# A nanobody against a 2OG-Fe(II) oxygenase, change by change

The target is a 2OG-Fe(II) oxygenase from Pseudomonadota, possibly a single domain of the full protein: MTANKELRVIEHFYDAAESDSIYRRLLLEQNWPDNRYSVAGREFMLPRLQTWHADPGISYSYSNNLLQTRSWTPLLSDIRQKIEHFLNFSFNSVLVNLYRNGEDYVGWHADNEAELGERPFIASLTLGATRRFAFRHKKTAENGSILLGSGTLLVMQPDFQHHWLHSIPIDSELTQGRINLTFRKVIVPK

The starting binder is a nanobody (VHH) of 123 residues: QVQLQESGGGLVQAGSSLRLACAATGSTDGINVMGWYRQAPGKQRGMVAIITIGGTTAYADSVKGRFTISRDNAKNTVYLQMNSLKPEDTATYYCHANDPPGGSPFGSDKEYWGQGTQVTVSS

Here is the predicted structure of the unmutated complex.
């Protein structure tokens, strides 16, 4: 594993039994939609499944969004509260990602949309299969990766999104699923 | 960023075959959809064939059964095998790549285009 000073890794934030229980409950509870996006007027599945949950008042203002905003569930609220207590920080949204197997992925990106503010503080919980979290510096191309195992909380410190791109690469031999919960604070207009 | 380079165009007689290739370079990890679009003079650019990283394909009705799209993920290269070419297939062919929306629901997909390669089919 390669260290990155703008990432904080808390292994065993949930223990193995708790992680497995939460993973199974989310598989059943989330009512995973067919997440699609459009290319050339045709819809394709995203290379993962997603549900999106946020506090009341967070807007549907972006067009062409294939995700509907849902209310918090009791399970997601409990997880949020534990994370918020541990970090002494509040979140108002969660994107729940299911990587069904190693062929599911997310490509290189940064969480730098205006809706997330200038220096977003982001928490990411991993459940299920271990996946590689890859990062690459935007200017120097310095790179590294971390293996994120079940029950691991990854904290992306406020400047991470300014300096680094990140991804979950394809792992073609992996057959087990991973659920990731990414908690963000969306900037709500006053 | 991603650069797309097309090759394989040219002038051929009707009934002939051509094979186009498009190589992607740069930050290519995560490109889900690649494909080919074409534009004849005076017409809008239209989809010809597209393929996902997992191998799911789609074709324009006018090319079904004659054209085959394929992809070598290790080389980040997409191919278009064009059989039984017709004068109506004459166009500039553009390679296209699409990154799906990333981390937040506020992100958008990203599109990349090649410079184009000319295919001319004479009768």
């Amino acid at each position: 594993m390669t260290a990155n000073k703008e990432l904080r890794v808390i292994e065993h934030f949930y223990d193995a039994a708790e992680s497995d229980s939460i993973y199974r409950r989310l598989l059943l509870e989330q009512n995973w939609p067919d997440n699609r996006y459009s290319v050339a007027g045709r819809e394709f599945m995203l290379p993962r499944l997603q549900t999106w949950h946020a506090d009341p008042g967070i807007s549907y203002s972006y067009s062409n969004n294939l995700l509907q905003t849902r209310s918090w569930t009791p399970l997601l609220s409990d997880i949020r509260q534990k994370i918020e207590h541990f970090l002494n920080f509040s979140f108002n949204s969660v994107l729940v990602n299911l990587y069904r197997n190693g062929e599911d992925y997310v490509g290189w990106h940064a969480d730098n949309e205006a809706e997330l503010g200038e220096r977003p503080f982001i928490a990411s919980l991993t459940l299920g299969a271990t996946r590689r979290f890859a990062f690459r510096h935007k200017k120097t191309a310095e790179n590294g990766s971390i293996l994120l195992g079940s029950g691991t909380l990854l904290v992306m410190q406020p400047d991470f999104q300014h300096h680094w791109l990140h991804s979950i690469p394809i792992d073609s031999e992996l057959t087990q699923g991973r659920i990731n919960l990414t908690f963000r604070k969306v900037i709500v207009p006053k | 960023q991603v650069q797309l380079q097309e090759s394989g165009g040219g002038l051929v007689q009707a009934g002939s075959s051509l094979r186009l290739a498009c190589a992607a370079t740069g930050s290519t990890d995560g490109i889900n959809v690649m494909g080919w679009y074409r534009q004849a003079p005076g017409k809008q650019r239209g989809m010809v064939a597209i393929i996902t990283i997992g191998g799911t394909t789609a074709y324009a009705d006018s090319v079904k059964g004659r054209f085959t799209i394929s992809r070598d993920n290790a080389k980040n290269t997409v191919y278009l095998q064009m059989n039984s070419l017709k004068p109506e297939d004459t166009a500039t062919y553009y390679c296209h790549a699409n990154d799906p929306p990333g981390g937040s629901p506020f992100g958008s997909d990203k599109e990349y285009w090649g410079q184009g390669t000319q295919v001319t089919v004479s009768s």

Residues are numbered sequentially along each chain, without an antibody numbering scheme. Nothing here is measured: the complexes are computed, and every effect on binding is judged from those models.

The site combines strands, loops and a short helical stretch. On one side, target V39, A40, R42 and F44 meet the nanobody's framework and loops. CDR3 runs past target Y37, L46 and P47, makes backbone hydrogen bonds to target R48, H109 and R184, and places its P105 and F106 against target W52. CDR1 reaches target W108, while CDR2 touches target I170.

Each step changes the baseline, the best design so far, and is compared with it.

## Step 1: I31V

With I31V in CDR1, predicted binding is unchanged. The isoleucine only grazes target Y105, and the valine, a methylene shorter, does the same. Elsewhere, the backbone of binder P105 gains a hydrogen bond to target N65, without evident benefit. A side chain this peripheral probably contributes little in either form. The baseline keeps I31.

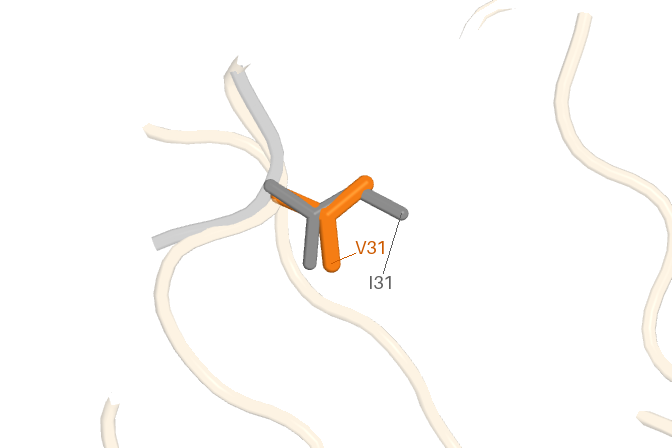
Binder change I31V, with no target residue near enough to draw; in the close-ups, old side chains are gray, new ones orange and target residues blue. Here and below, any dashes link polar atoms that lie close in one sampled model; some don't hold up in repeat predictions, and the text doesn't count them.

## Step 2: T52D, P100T and P105F

Combining T52D in CDR2 with P100T and P105F in CDR3 is predicted to impair binding severely. In the baseline, T52 rests on target F44, P100 on target Y37 and P47, and P105 on target W52. The variant cannot be placed reliably, so its contacts are unknown.

Aspartate brings charge to an aromatic contact, threonine releases a proline's backbone constraint, and phenylalanine needs much more room than proline. Any of these could be responsible, and none is kept.

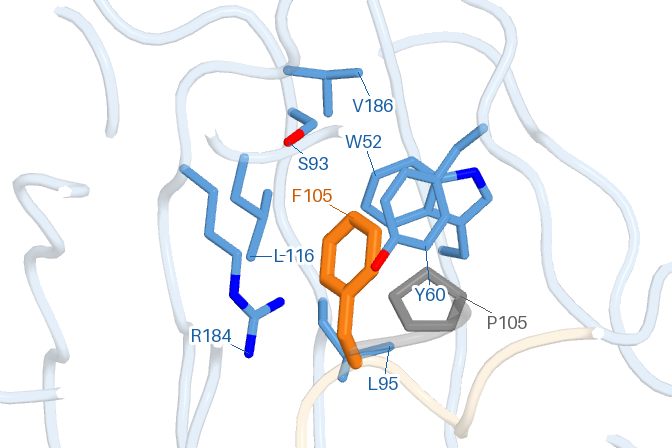
Binder change P105F, with target W52, Y60, S93, L95, L116, R184 and V186.

## Step 3: I50L, S104I and F106D

Predicted affinity falls when I50L in CDR2 accompanies S104I and F106D in CDR3. Beforehand, I50 lies against target F44, and S104 hydrogen-bonds to target E113. F106 is cradled by target W52, Y62, E113, E115, L116 and V186.

No trustworthy arrangement emerges for the variant. Isoleucine cannot supply the serine's hydroxyl, and aspartate would replace a well-packed ring with a negative charge near target glutamates. Both are plausible costs, but neither can be separated from the other or from I50L. The baseline stands.

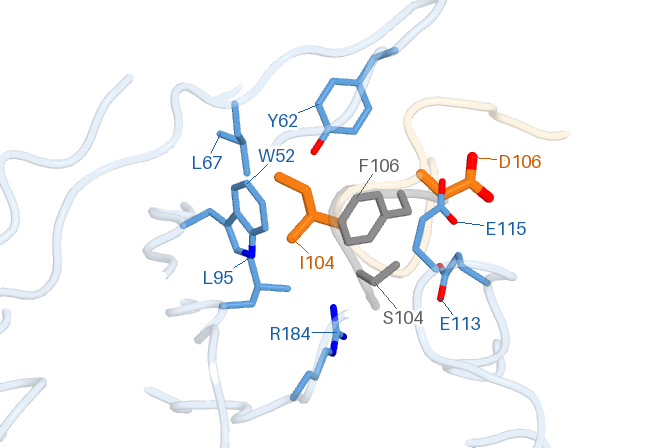
Binder changes F106D and S104I, with target W52, Y62, L67, L95, E113, E115 and R184.

## Step 4: P105G

P105G alone is predicted to be harmful. The CDR3 proline ring sits against target W52, whereas the glycine variant has no well-defined position on the target. Glycine removes the nonpolar surface that meets the tryptophan and also frees the backbone, so lost packing, greater flexibility or both may explain the result. P105 stays.

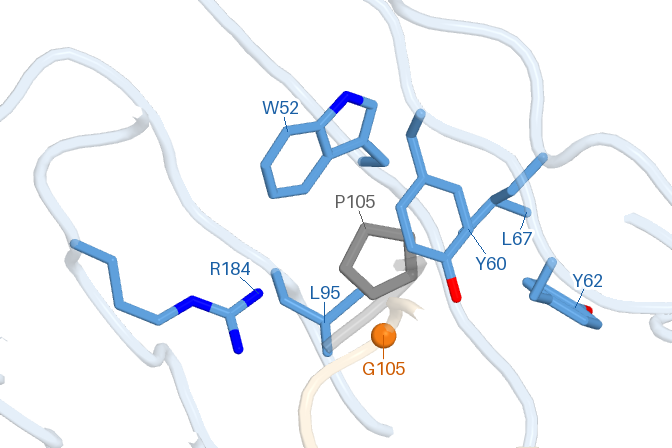
Binder change P105G, with target W52, Y60, Y62, L67, L95 and R184.

## Step 5: G107H

The G107H variant is predicted to bind more weakly. G107 follows F106 in CDR3 and just brushes target E113. With histidine, the model of the complex becomes too uncertain to read contacts from. An imidazole ring may be too bulky for this part of the loop, and the change is dropped.

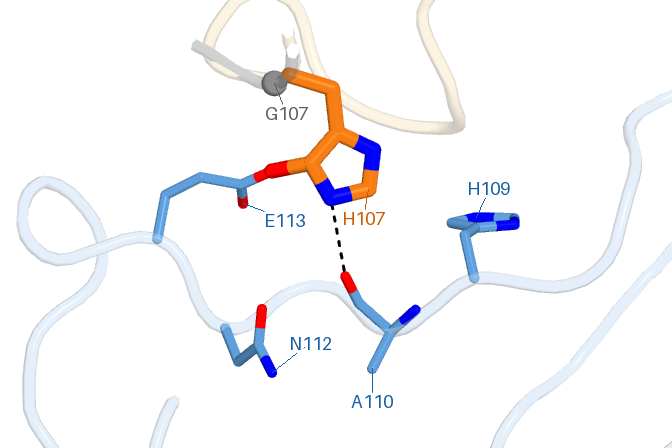
Binder change G107H, with target H109, A110, N112 and E113.

## Step 6: G107S

Predicted binding is improved by G107S. The serine retains the faint contact with target E113 and also skims target Y60 and Y62. Its neighbour F106 gains packing against target Y60, while binder D29 loses its packing on target W108.

These light contacts do not fully explain the gain. Serine may restrict the backbone more than glycine does while remaining small enough to fit, which would help seat F106. G107S enters the baseline.

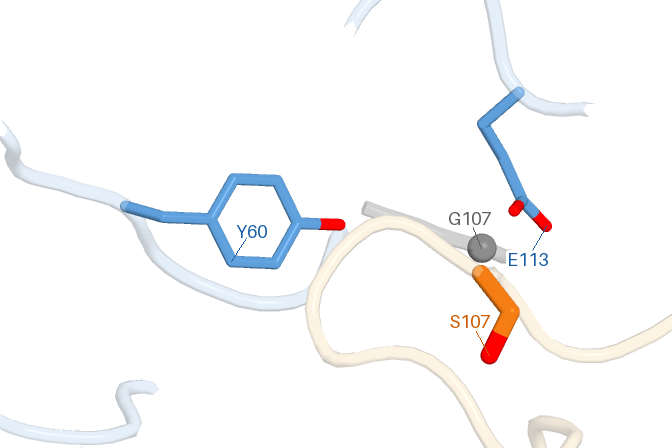
Binder change G107S, with target Y60 and E113.

## Step 7: S107T

Adding a methyl group through S107T reduces predicted binding. The threonine presses more firmly on target E113, but the serine's light contacts with target Y60 and Y62 are no longer seen. Closer contact is not necessarily useful: a methyl offers little to a carboxylate, and branching can alter the backbone's preferred shape. Together with the histidine result, this suggests that the position suits a small, unbranched side chain. S107 is retained.

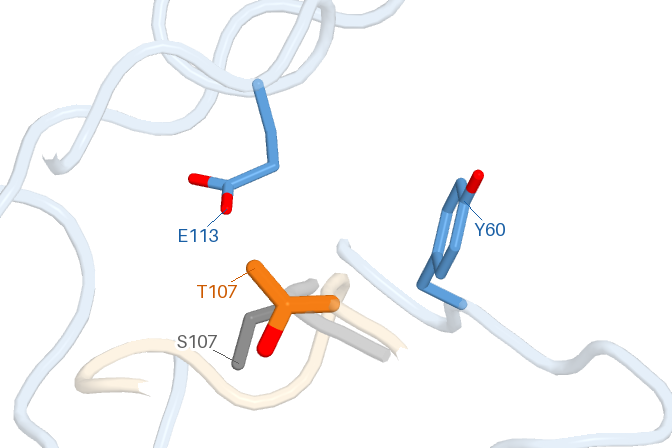
Binder change S107T, with target Y60 and E113.

## Step 8: P101S

Predicted affinity drops sharply with P101S. This CDR3 proline lies against target Y37 and L46, and its backbone hydrogen-bonds to target R48. The serine variant finds no dependable binding position. Serine could in principle make the same backbone bond, so the loss more likely reflects the ring's nonpolar surface or its hold on the loop's shape. The baseline keeps P101.

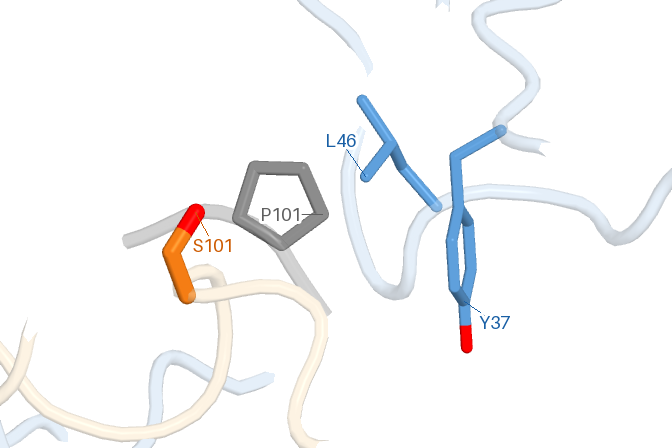
Binder change P101S, with the variant laid onto the earlier design's pose and target Y37 and L46 drawn.

## Step 9: G103S

G103S in CDR3 is predicted to be harmless. The backbone hydrogen bonds to target H109 and R184 survive, and the serine adds a further bond to H109. There appears to be room for a small side chain, but the extra bond brings no net gain, perhaps because the hydroxyl must give up water to form it. G103 remains in the baseline.

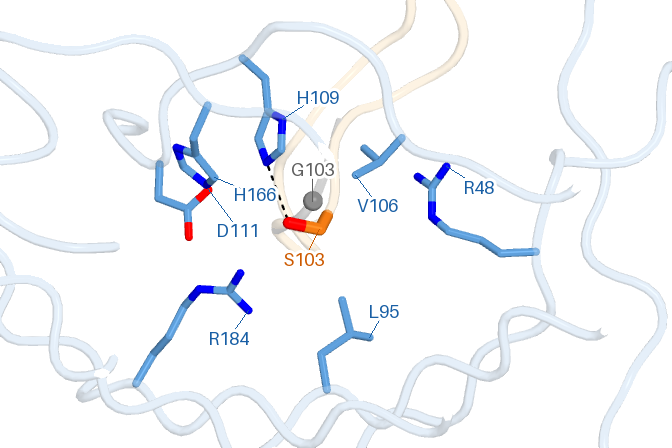
Binder change G103S, with target R48, L95, V106, H109, D111, H166 and R184.

## Step 10: P101W

P101W is predicted to weaken binding greatly. The proline's contacts with target Y37, L46 and R48 cannot be followed into the variant, whose placement is uncertain. Tryptophan has ample nonpolar surface, yet it fares badly, as the small, polar serine does. The simplest inference is that this position depends on proline's compact shape and constrained backbone. The change is discarded.

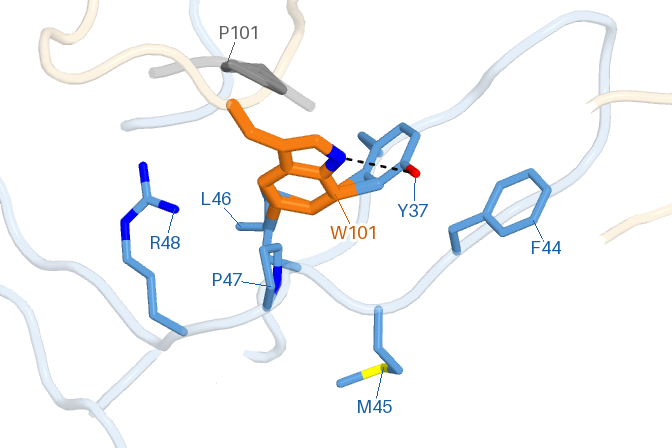
Binder change P101W, with target Y37, F44, M45, L46, P47 and R48.

## Step 11: I50L, P100I and G103D

Together, I50L, P100I and G103D cause a large fall in predicted affinity. They alter the CDR2 contact with target F44, the CDR3 packing on target Y37 and P47, and the residue whose backbone binds target H109 and R184. No reliable model shows what replaces these contacts.

Aspartate might seem a good partner for the nearby arginine, but it is larger than the tolerated serine and costly to bury. Losing P100 could also loosen the loop. The cause remains unresolved, and the baseline is unaltered.

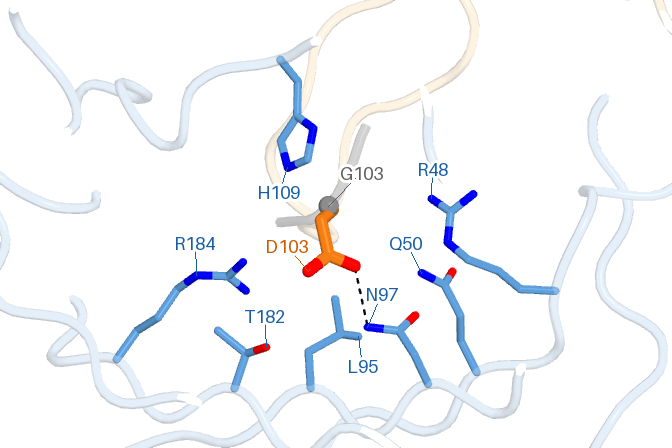
Binder change G103D, with target R48, Q50, L95, N97, H109, T182 and R184.

## Step 12: T52H, G102F and D109Y

A variant carrying T52H in CDR2 and G102F and D109Y in CDR3 is predicted to bind far more weakly. In the baseline, T52 touches target F44, and the G102 backbone hydrogen-bonds to target R48. Binder D109 lies against target Y37 and hydrogen-bonds to target N64.

Each change introduces a ring, and the variant settles into no clear position. Crowding is plausible, especially where a glycine approaches the target closely, but no single change can be blamed. None is carried forward.

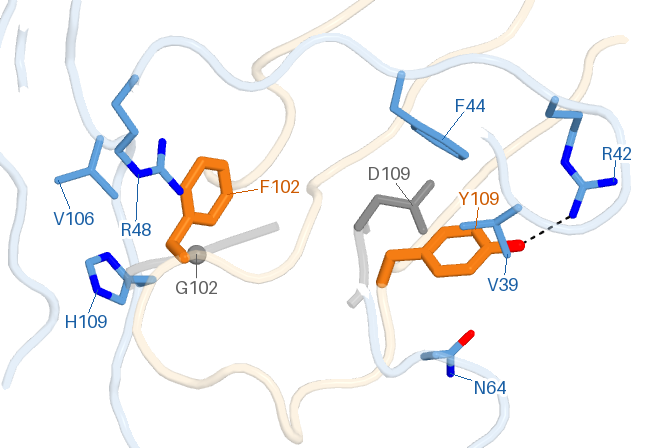
Binder changes G102F and D109Y, with target V39, R42, F44, R48, N64, V106 and H109.

## Step 13: G54H, N98H and D109S

Predicted affinity rises with G54H in CDR2 and N98H and D109S in CDR3. G54 has no consistent partner, whereas H54 hydrogen-bonds to target E103 and packs against it and target I170. N98 touches only target V39; H98 keeps that contact, adds packing on target Y37 and F44, and hydrogen-bonds to that tyrosine. S109 still rests on target Y37 but lacks the aspartate's bond to target N64.

Elsewhere, binder D29 regains its packing on target W108 and forms a salt bridge with target R136. Binder E111 meets target V39, and binder T52 leaves target F44.

Histidine offers both a flat face and hydrogen-bonding nitrogens, which may suit these partly polar, partly nonpolar patches. The gain belongs to the set as a whole, and all three changes join the baseline.

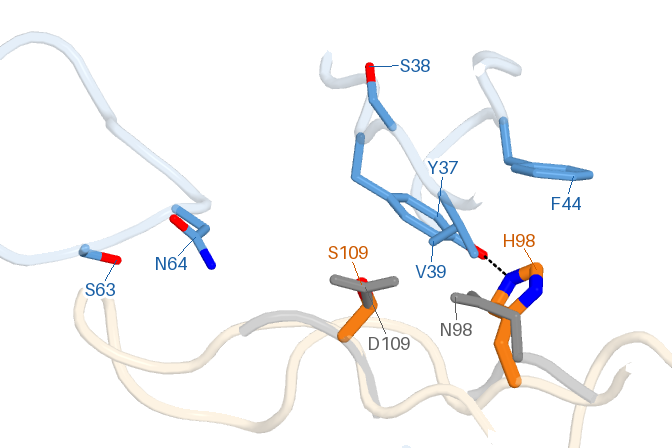
Binder changes N98H and D109S, with target Y37, S38, V39, F44, S63 and N64.

## Step 14: I53R

I53R in CDR2 is predicted to improve binding. The isoleucine packs on target I170. Arginine preserves that contact, adds packing on target Y105 and forms a salt bridge with target E103. It probably suits the spot because its long stem covers nonpolar surface while its charged tip reaches the acid.

Other contacts shift too. Binder S27 gains a hydrogen bond to target R136, and binder P100 meets target Y105. Binder H54 loses its hydrogen bond to E103, while binder D29 loses the packing and salt bridge gained in the previous step. The balance is favorable, and R53 is carried forward.

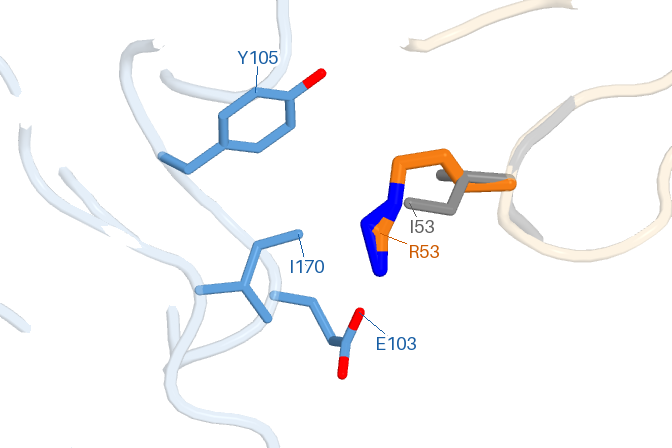
Binder change I53R, with the old binder laid onto the new pose and target E103, Y105 and I170 drawn.

## Step 15: P105V

P105V leaves predicted binding about the same. Valine maintains the proline's packing on target W52 and also reaches target L95. Since glycine is predicted to be harmful here, a compact nonpolar side chain seems to matter more than the ring itself. The baseline keeps P105.

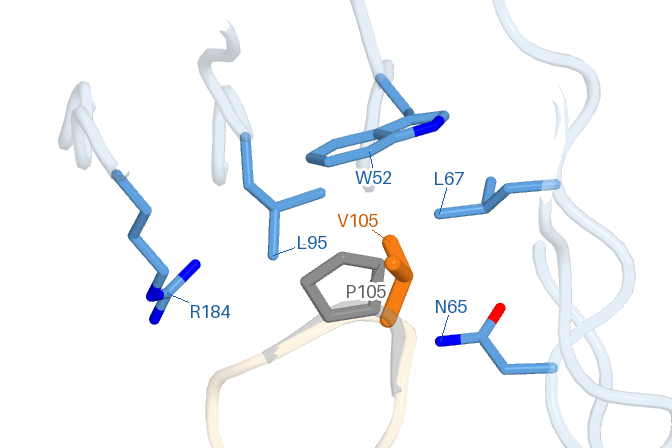
Binder change P105V, with target W52, N65, L67, L95 and R184.

## The resulting design

The best design is the baseline from step 14, carrying I53R, G54H, N98H, G107S and D109S. It is predicted to bind much more tightly than the starting nanobody, although confidence in the modelled interface is only moderate.

Its sequence is: QVQLQESGGGLVQAGSSLRLACAATGSTDGINVMGWYRQAPGKQRGMVAIITRHGTTAYADSVKGRFTISRDNAKNTVYLQMNSLKPEDTATYYCHAHDPPGGSPFSSSKEYWGQGTQVTVSS

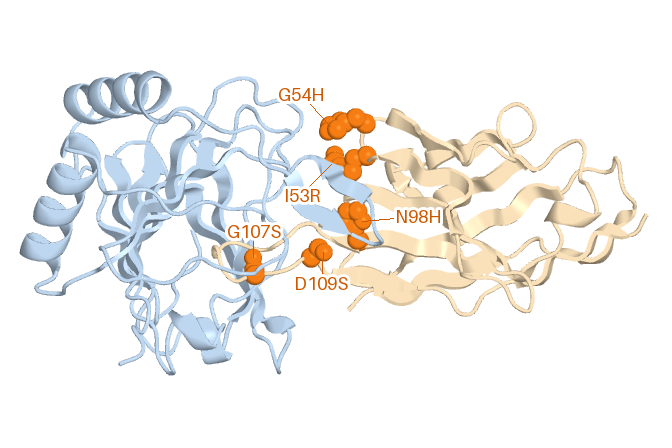
The whole final complex, with the target pale blue, the binder pale orange and the side chains that differ from the start as orange spheres.

## What this target wants from a binder

The predictions favor a precisely shaped CDR3. Binder P101 should remain proline against target Y37 and L46, followed by small residues whose backbones reach target R48, H109 and R184. Position 103 accepts glycine or serine. Position 105 suits proline or valine against target W52, and serine is the preferred residue tested at 107. Binder P100, G102, S104 and F106 keep their main contacts in the final model, although none is tested alone.

Around that loop, the models favor side chains that combine packing with a polar interaction. The clearest case is binder R53 beside target E103, Y105 and I170. Binder H98, against target Y37, V39 and F44, and binder H54, beside target E103, are supported only as a set with S109.

The predictions argue against replacing binder P101, stripping position 105 to glycine, or putting a bulky or branched residue at 107. Combinations that bring large rings or new negative charges into the middle of CDR3 also fare poorly, though the individual causes are uncertain.